Tuning a nanobody against a coiled-coil protein

The starting design is a 115-residue nanobody, modelled against a helical surface of a coiled coil domain-containing protein from Planctomycetales. All structures and binding outcomes here come from computation, not experiment.

Target sequence: MSDSNQPEQKKDMLAQLISSLKQERDEIALKIHLGKEDLKDEWEKLEARWNQLNDDYEPAKKAAAETADDVWQALKLVGDELKSGFQKIRKSL

Starting nanobody: QVQLVESGGGLVQAGGSLRLSCAASGFKYDINFMAWYRQAPGKEREWVAAITASTGTTKYADSVKGRFTISRDNAKNTVYLQMNSLKPEDTAVYYCYVNSSPSYWGQGTQVTVSA

Residues are numbered sequentially along each chain, not by an antibody scheme. The nanobody's CDR2 lies along the target's Gln23, Asp26, Glu27 and Leu30, while CDR1 reaches from Arg25 and Ala29 across to Glu47, Asn51 and Asp55. CDR3 and the framework help cover the target's His33 and Leu34. Each mutant is built on and compared with the parent, the best design so far.

Ala53Val, in CDR2, is predicted to leave affinity about the same. Both side chains only graze the target's Asp26, so the extra methyl groups seem to add nothing useful.

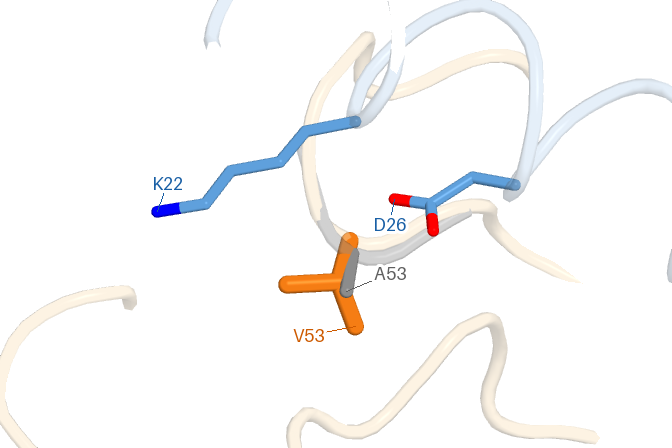
Ala53Val near the target's Lys22 and Asp26, with the old side chain gray, the new one orange and target residues blue. Throughout, dashed lines are the polar contacts of just the one model drawn; the description keeps to bonds found in a majority of the models.

Ala50Leu, also in CDR2, is expected to reduce affinity sharply. Alanine rests against the target's Leu30, and with leucine the complex cannot be modelled reliably. There is probably too little room for the larger side chain.

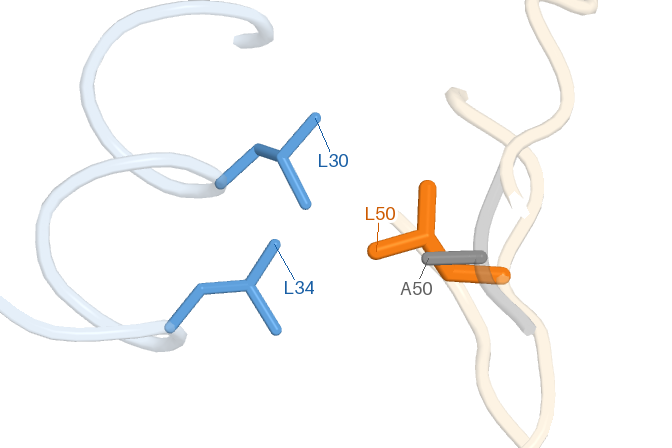
Ala50Leu with the target's Leu30 and Leu34.

With Asn99Glu in CDR3, predicted affinity is essentially unchanged. Asparagine brushes the target's Ala29 and Glu47, and glutamate brushes His33 instead, neither making a substantial contact.

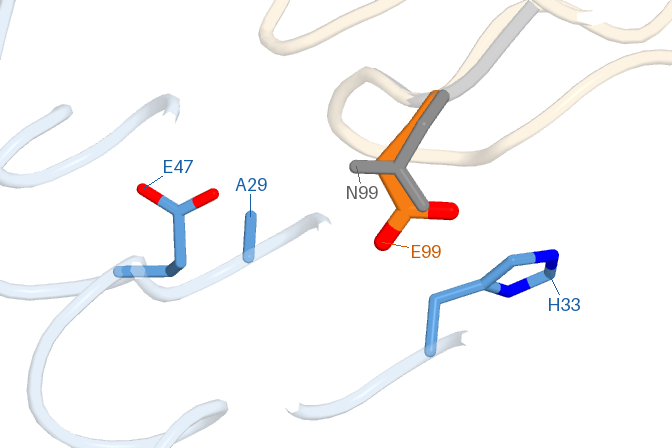
Asn99Glu with the target's Ala29, His33 and Glu47.

Tyr97Phe, in the same loop, is predicted to bind about as tightly as the parent. Either ring lies against the target's His33, which suggests the hydroxyl is dispensable.

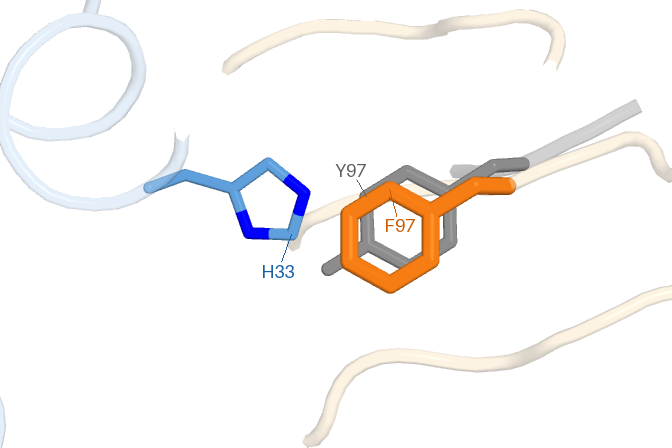
Tyr97Phe beside the target's His33.

Tyr97Gln is predicted to bind more weakly. Glutamine still touches the target's His33 and adds a hydrogen bond to it, but the binder's Ser101 loses its bond to Asn51. An aromatic face appears to suit this histidine better than a flexible amide.

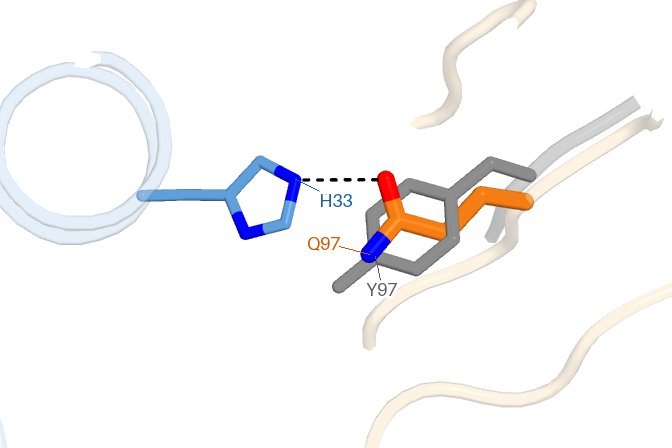
Tyr97Gln beside the target's His33.

In CDR2, Thr52Ile is expected to reduce affinity. Isoleucine keeps threonine's contacts with the target's Asp26, Glu27 and Leu30, yet the binder's Thr55 and Thr57 both lose their hydrogen bonds to Glu27. The bulkier, nonpolar group may disturb this polar cluster.

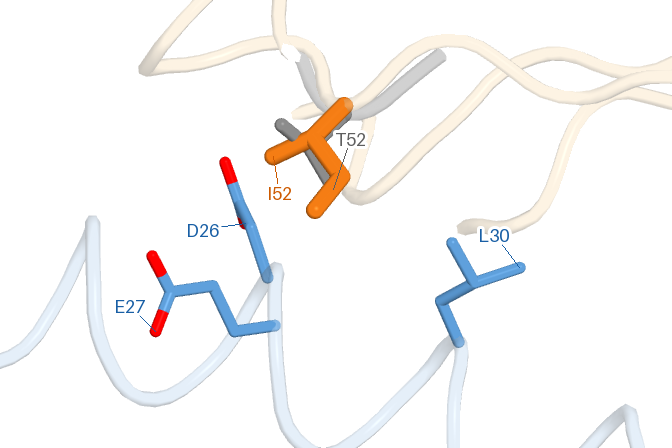
Thr52Ile with the target's Asp26, Glu27 and Leu30.

Phe33Val, in CDR1, makes little difference to predicted affinity. Phenylalanine covers the target's Ala29, Leu30 and His33, whereas valine reaches only the first two. Elsewhere the binder loses Asn32's hydrogen bond to Arg25 and some CDR2 packing, while Ser100 and Ser101 gain backbone hydrogen bonds to the target's Arg25 and Asn51. These gains may offset the losses.

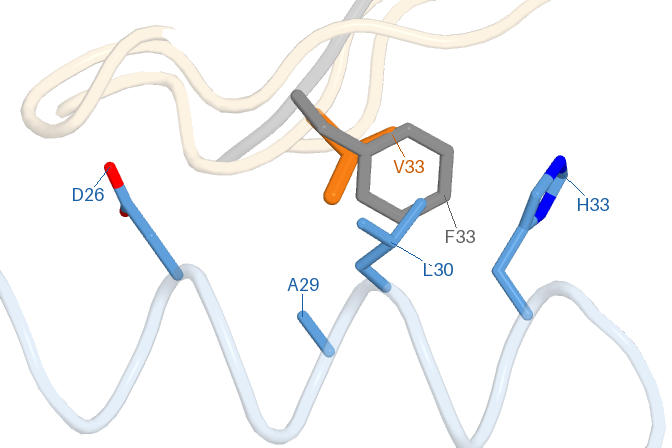
Phe33Val with the target's Ala29, Leu30 and His33.

Predicted affinity holds steady with Thr55Ser in CDR2. Serine gives up contact with the target's Gln23 but keeps the hydrogen bond to Glu27, so the hydroxyl seems to matter more than the methyl.

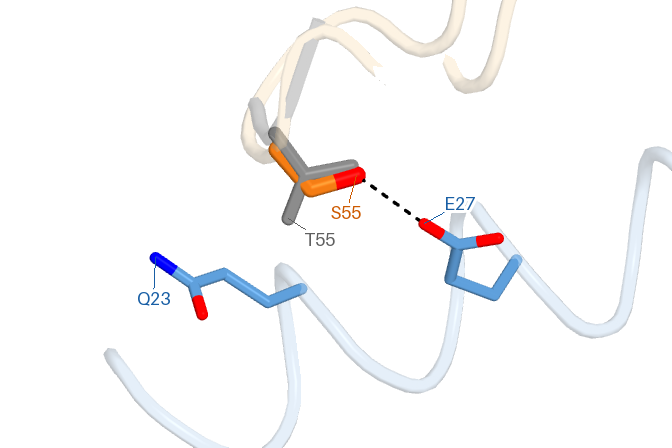
Thr55Ser with the target's Gln23 and Glu27.

Tyr29Gln, in CDR1, is predicted to bind more weakly. Tyrosine lies against the target's Asn51 and Asp55 and hydrogen bonds to the latter. Glutamine keeps only the Asn51 contact, and losing Asp55 is the likely cost.

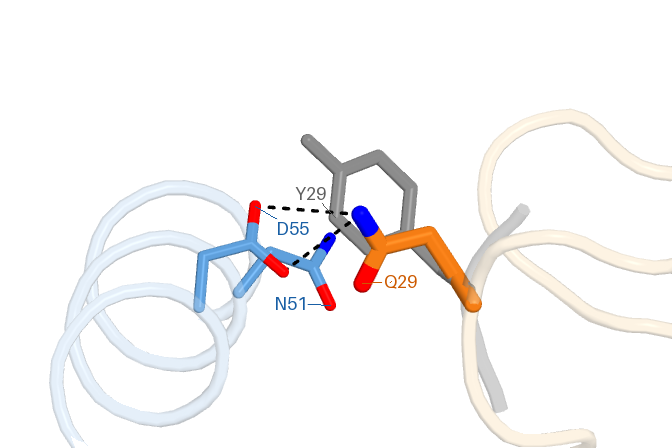
Tyr29Gln with the target's Asn51 and Asp55.

Asn32Tyr, also in CDR1, is expected to enhance affinity. Asparagine touches the target's Arg25 and Ala29 and hydrogen bonds to Arg25 and Glu47. Tyrosine gives up the Arg25 bond but keeps the one to Glu47, and it packs against all three residues plus Asp26. The binder's Asp30 also gains a salt bridge to Arg25. The ring probably fills this space better while still offering a donor to the glutamate. This mutant becomes the parent.

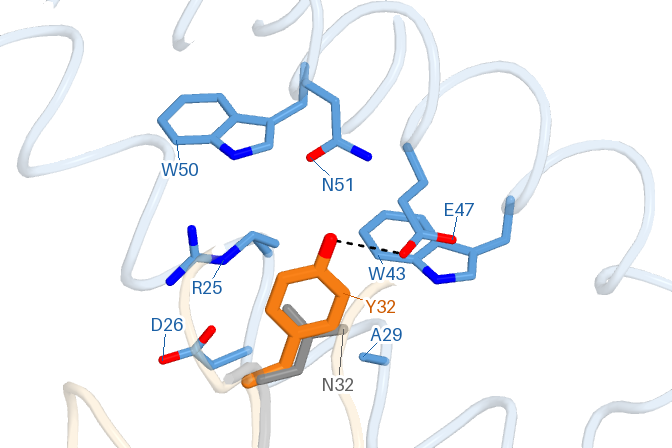
Asn32Tyr with target residues including Arg25, Asp26, Ala29 and Glu47.

Phe33Thr is predicted to bind far more weakly. The parent's ring spans the target's Ala29, Leu30 and His33, and the mutant yields no dependable model. A hydroxyl may suit this largely nonpolar patch poorly, although the similarly sized valine was tested in a different parent, so polarity need not be the whole reason.

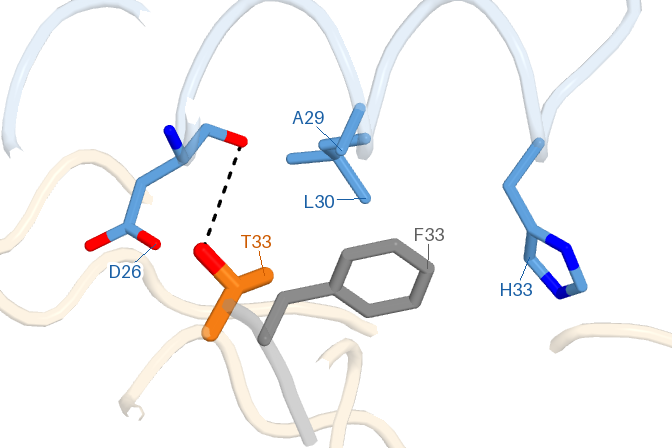
Phe33Thr with the target's Ala29, Leu30 and His33.

Tyr29Met is expected to reduce affinity greatly. No convincing bound arrangement emerges, so its contacts are unknown. Methionine cannot replace tyrosine's hydrogen bond to the target's Asp55, which may be part of the problem.

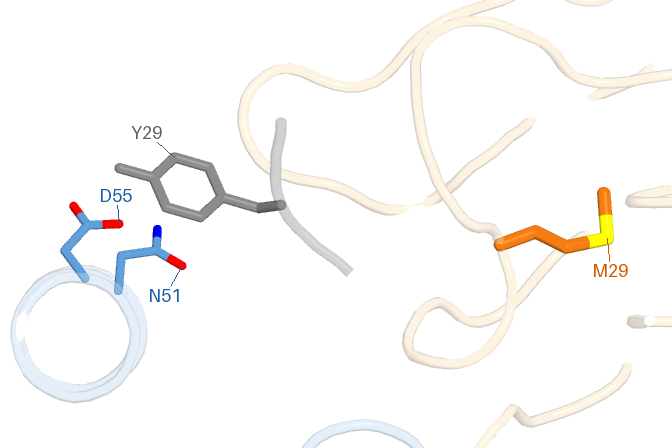
Tyr29Met, laid onto the parent's pose, with the target's Asn51 and Asp55.

Ser54Asn, in CDR2, is predicted to bind more weakly. Asparagine keeps both hydrogen bonds to the target's Asp26 and packs against it, but loses serine's contact with Gln23. The binder's Asp30 and Thr52 also lose packing on Arg25 and Glu27, respectively, suggesting that the larger side chain nudges its neighbours.

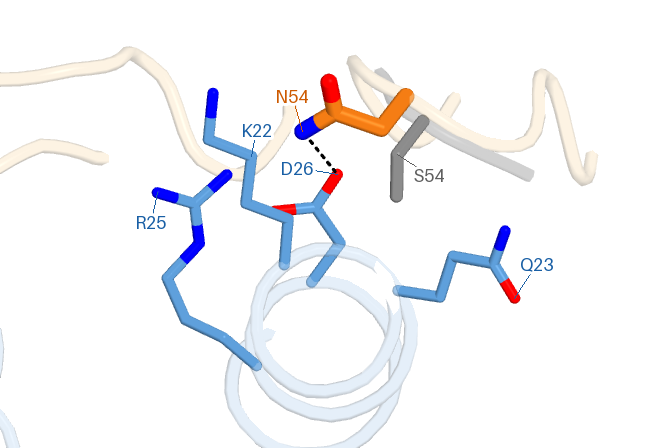
Ser54Asn with the target's Gln23, Arg25 and Asp26.

Tyr29Arg is expected to enhance affinity. Arginine keeps the contact with the target's Asn51 and replaces the hydrogen bond to Asp55 with a salt bridge. Alongside glutamine and methionine, this suggests that the position needs a donor that reaches the aspartate, ideally a positively charged one. The substitution joins Asn32Tyr in the parent.

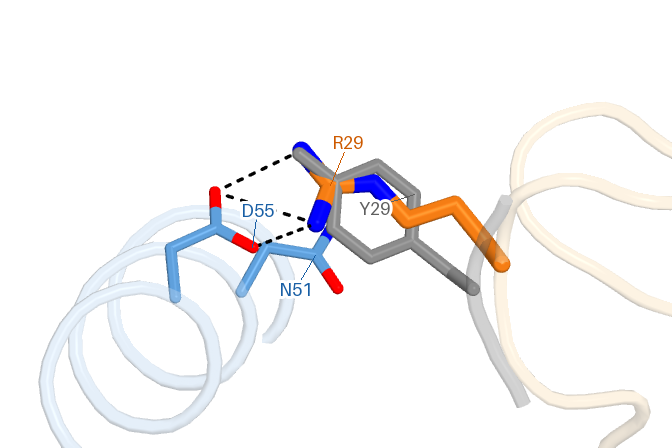
Tyr29Arg with the target's Asn51 and Asp55.

Ser101Gly, in CDR3, is predicted to bind more tightly. In the current parent, serine hydrogen bonds to the target's Glu47, which glycine hardly touches. The contacts do not explain the gain, though glycine's backbone freedom might ease the loop. This substitution is also carried forward.

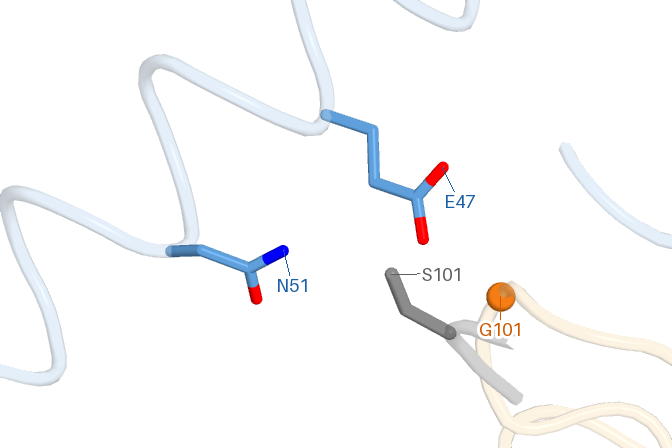
Ser101Gly with the target's Glu47 and Asn51.

With Phe33Leu, the nanobody is predicted to bind much more weakly. Leucine keeps the target's Ala29 and Leu30 but misses His33, and the binder's Ala50 loses contact with Leu30. Valine lost these contacts too without a penalty, so they cannot be the full explanation. Perhaps the interface adapts less readily once the binder carries Tyr32.

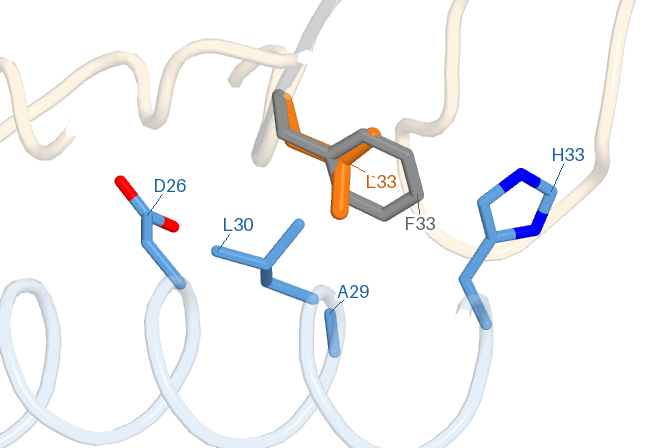
Phe33Leu with the target's Ala29, Leu30 and His33.

Tyr32Asp is expected to reduce affinity severely. Aspartate forms a salt bridge with the target's Arg25, but the binder's Asp30 loses its own. Tyrosine's hydrogen bond and packing with the target's Glu47 also give way to two negative charges close together, a likely source of repulsion.

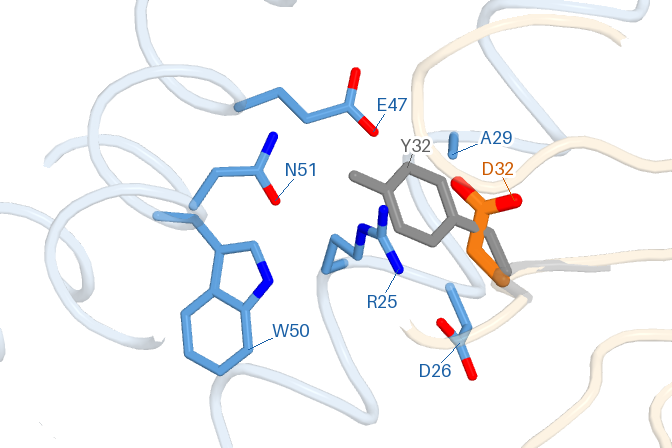
Tyr32Asp with target residues including Arg25, Asp26, Ala29 and Glu47.

Asp30Tyr, in CDR1, is predicted to bind far more weakly. The parent's aspartate forms salt bridges with the target's Lys22 and Arg25, which a neutral ring cannot do. That loss is a plausible cause, though the mutant gives no trustworthy model to inspect.

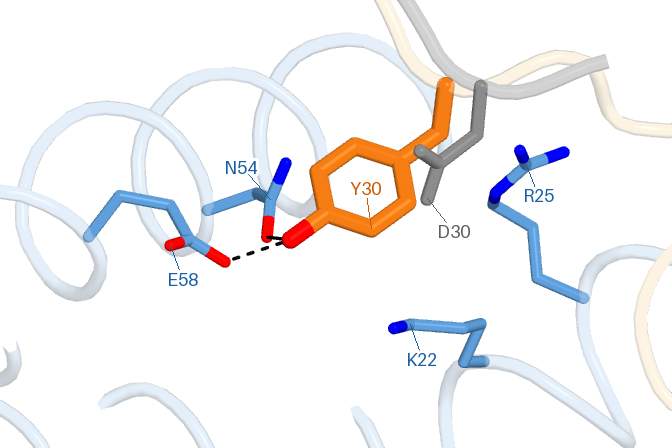
Asp30Tyr with the target's Lys22 and Arg25.

The best design overall is Tyr29Arg + Asn32Tyr + Ser101Gly. It is predicted to bind far more tightly than the starting nanobody, and its interface is modelled with confidence.

Final nanobody: QVQLVESGGGLVQAGGSLRLSCAASGFKRDIYFMAWYRQAPGKEREWVAAITASTGTTKYADSVKGRFTISRDNAKNTVYLQMNSLKPEDTAVYYCYVNSGPSYWGQGTQVTVSA

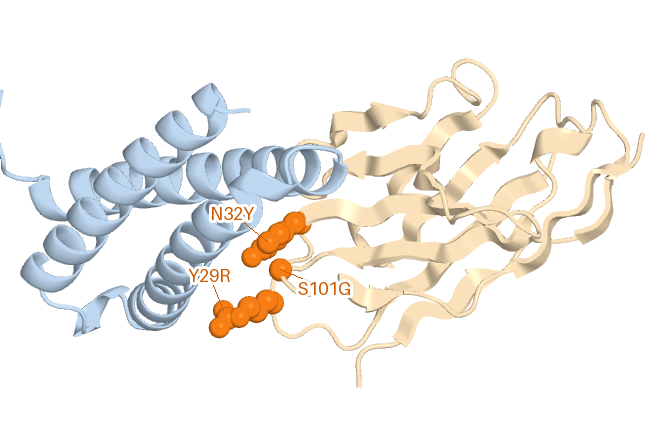
The final complex, with the target pale blue, the binder pale orange and the substituted side chains as orange spheres.

Against this target, the predictions favor a CDR1 that matches the charges it faces: arginine at binder position 29 for the target's Asp55, and aspartate at 30 for Lys22 and Arg25. At 32 they favor tyrosine, which packs broadly and hydrogen bonds to Glu47. Phenylalanine is the safest choice at 33, over the target's Ala29, Leu30 and His33, and either phenylalanine or tyrosine serves at 97.

In CDR2 they favor small residues: alanine at 50 against the target's Leu30, and serines or threonines at 52, 54, 55 and 57 along Asp26 and Glu27. Glycine is preferred to serine at binder position 101, while 53 and 99 tolerate the substitutions tried. The changes to avoid are added bulk at 50, 52 or 54, an acid at 32, a smaller side chain at 33 alongside Tyr32, loss of the ring at 97, and anything that breaks the charge pairing at 29 or 30.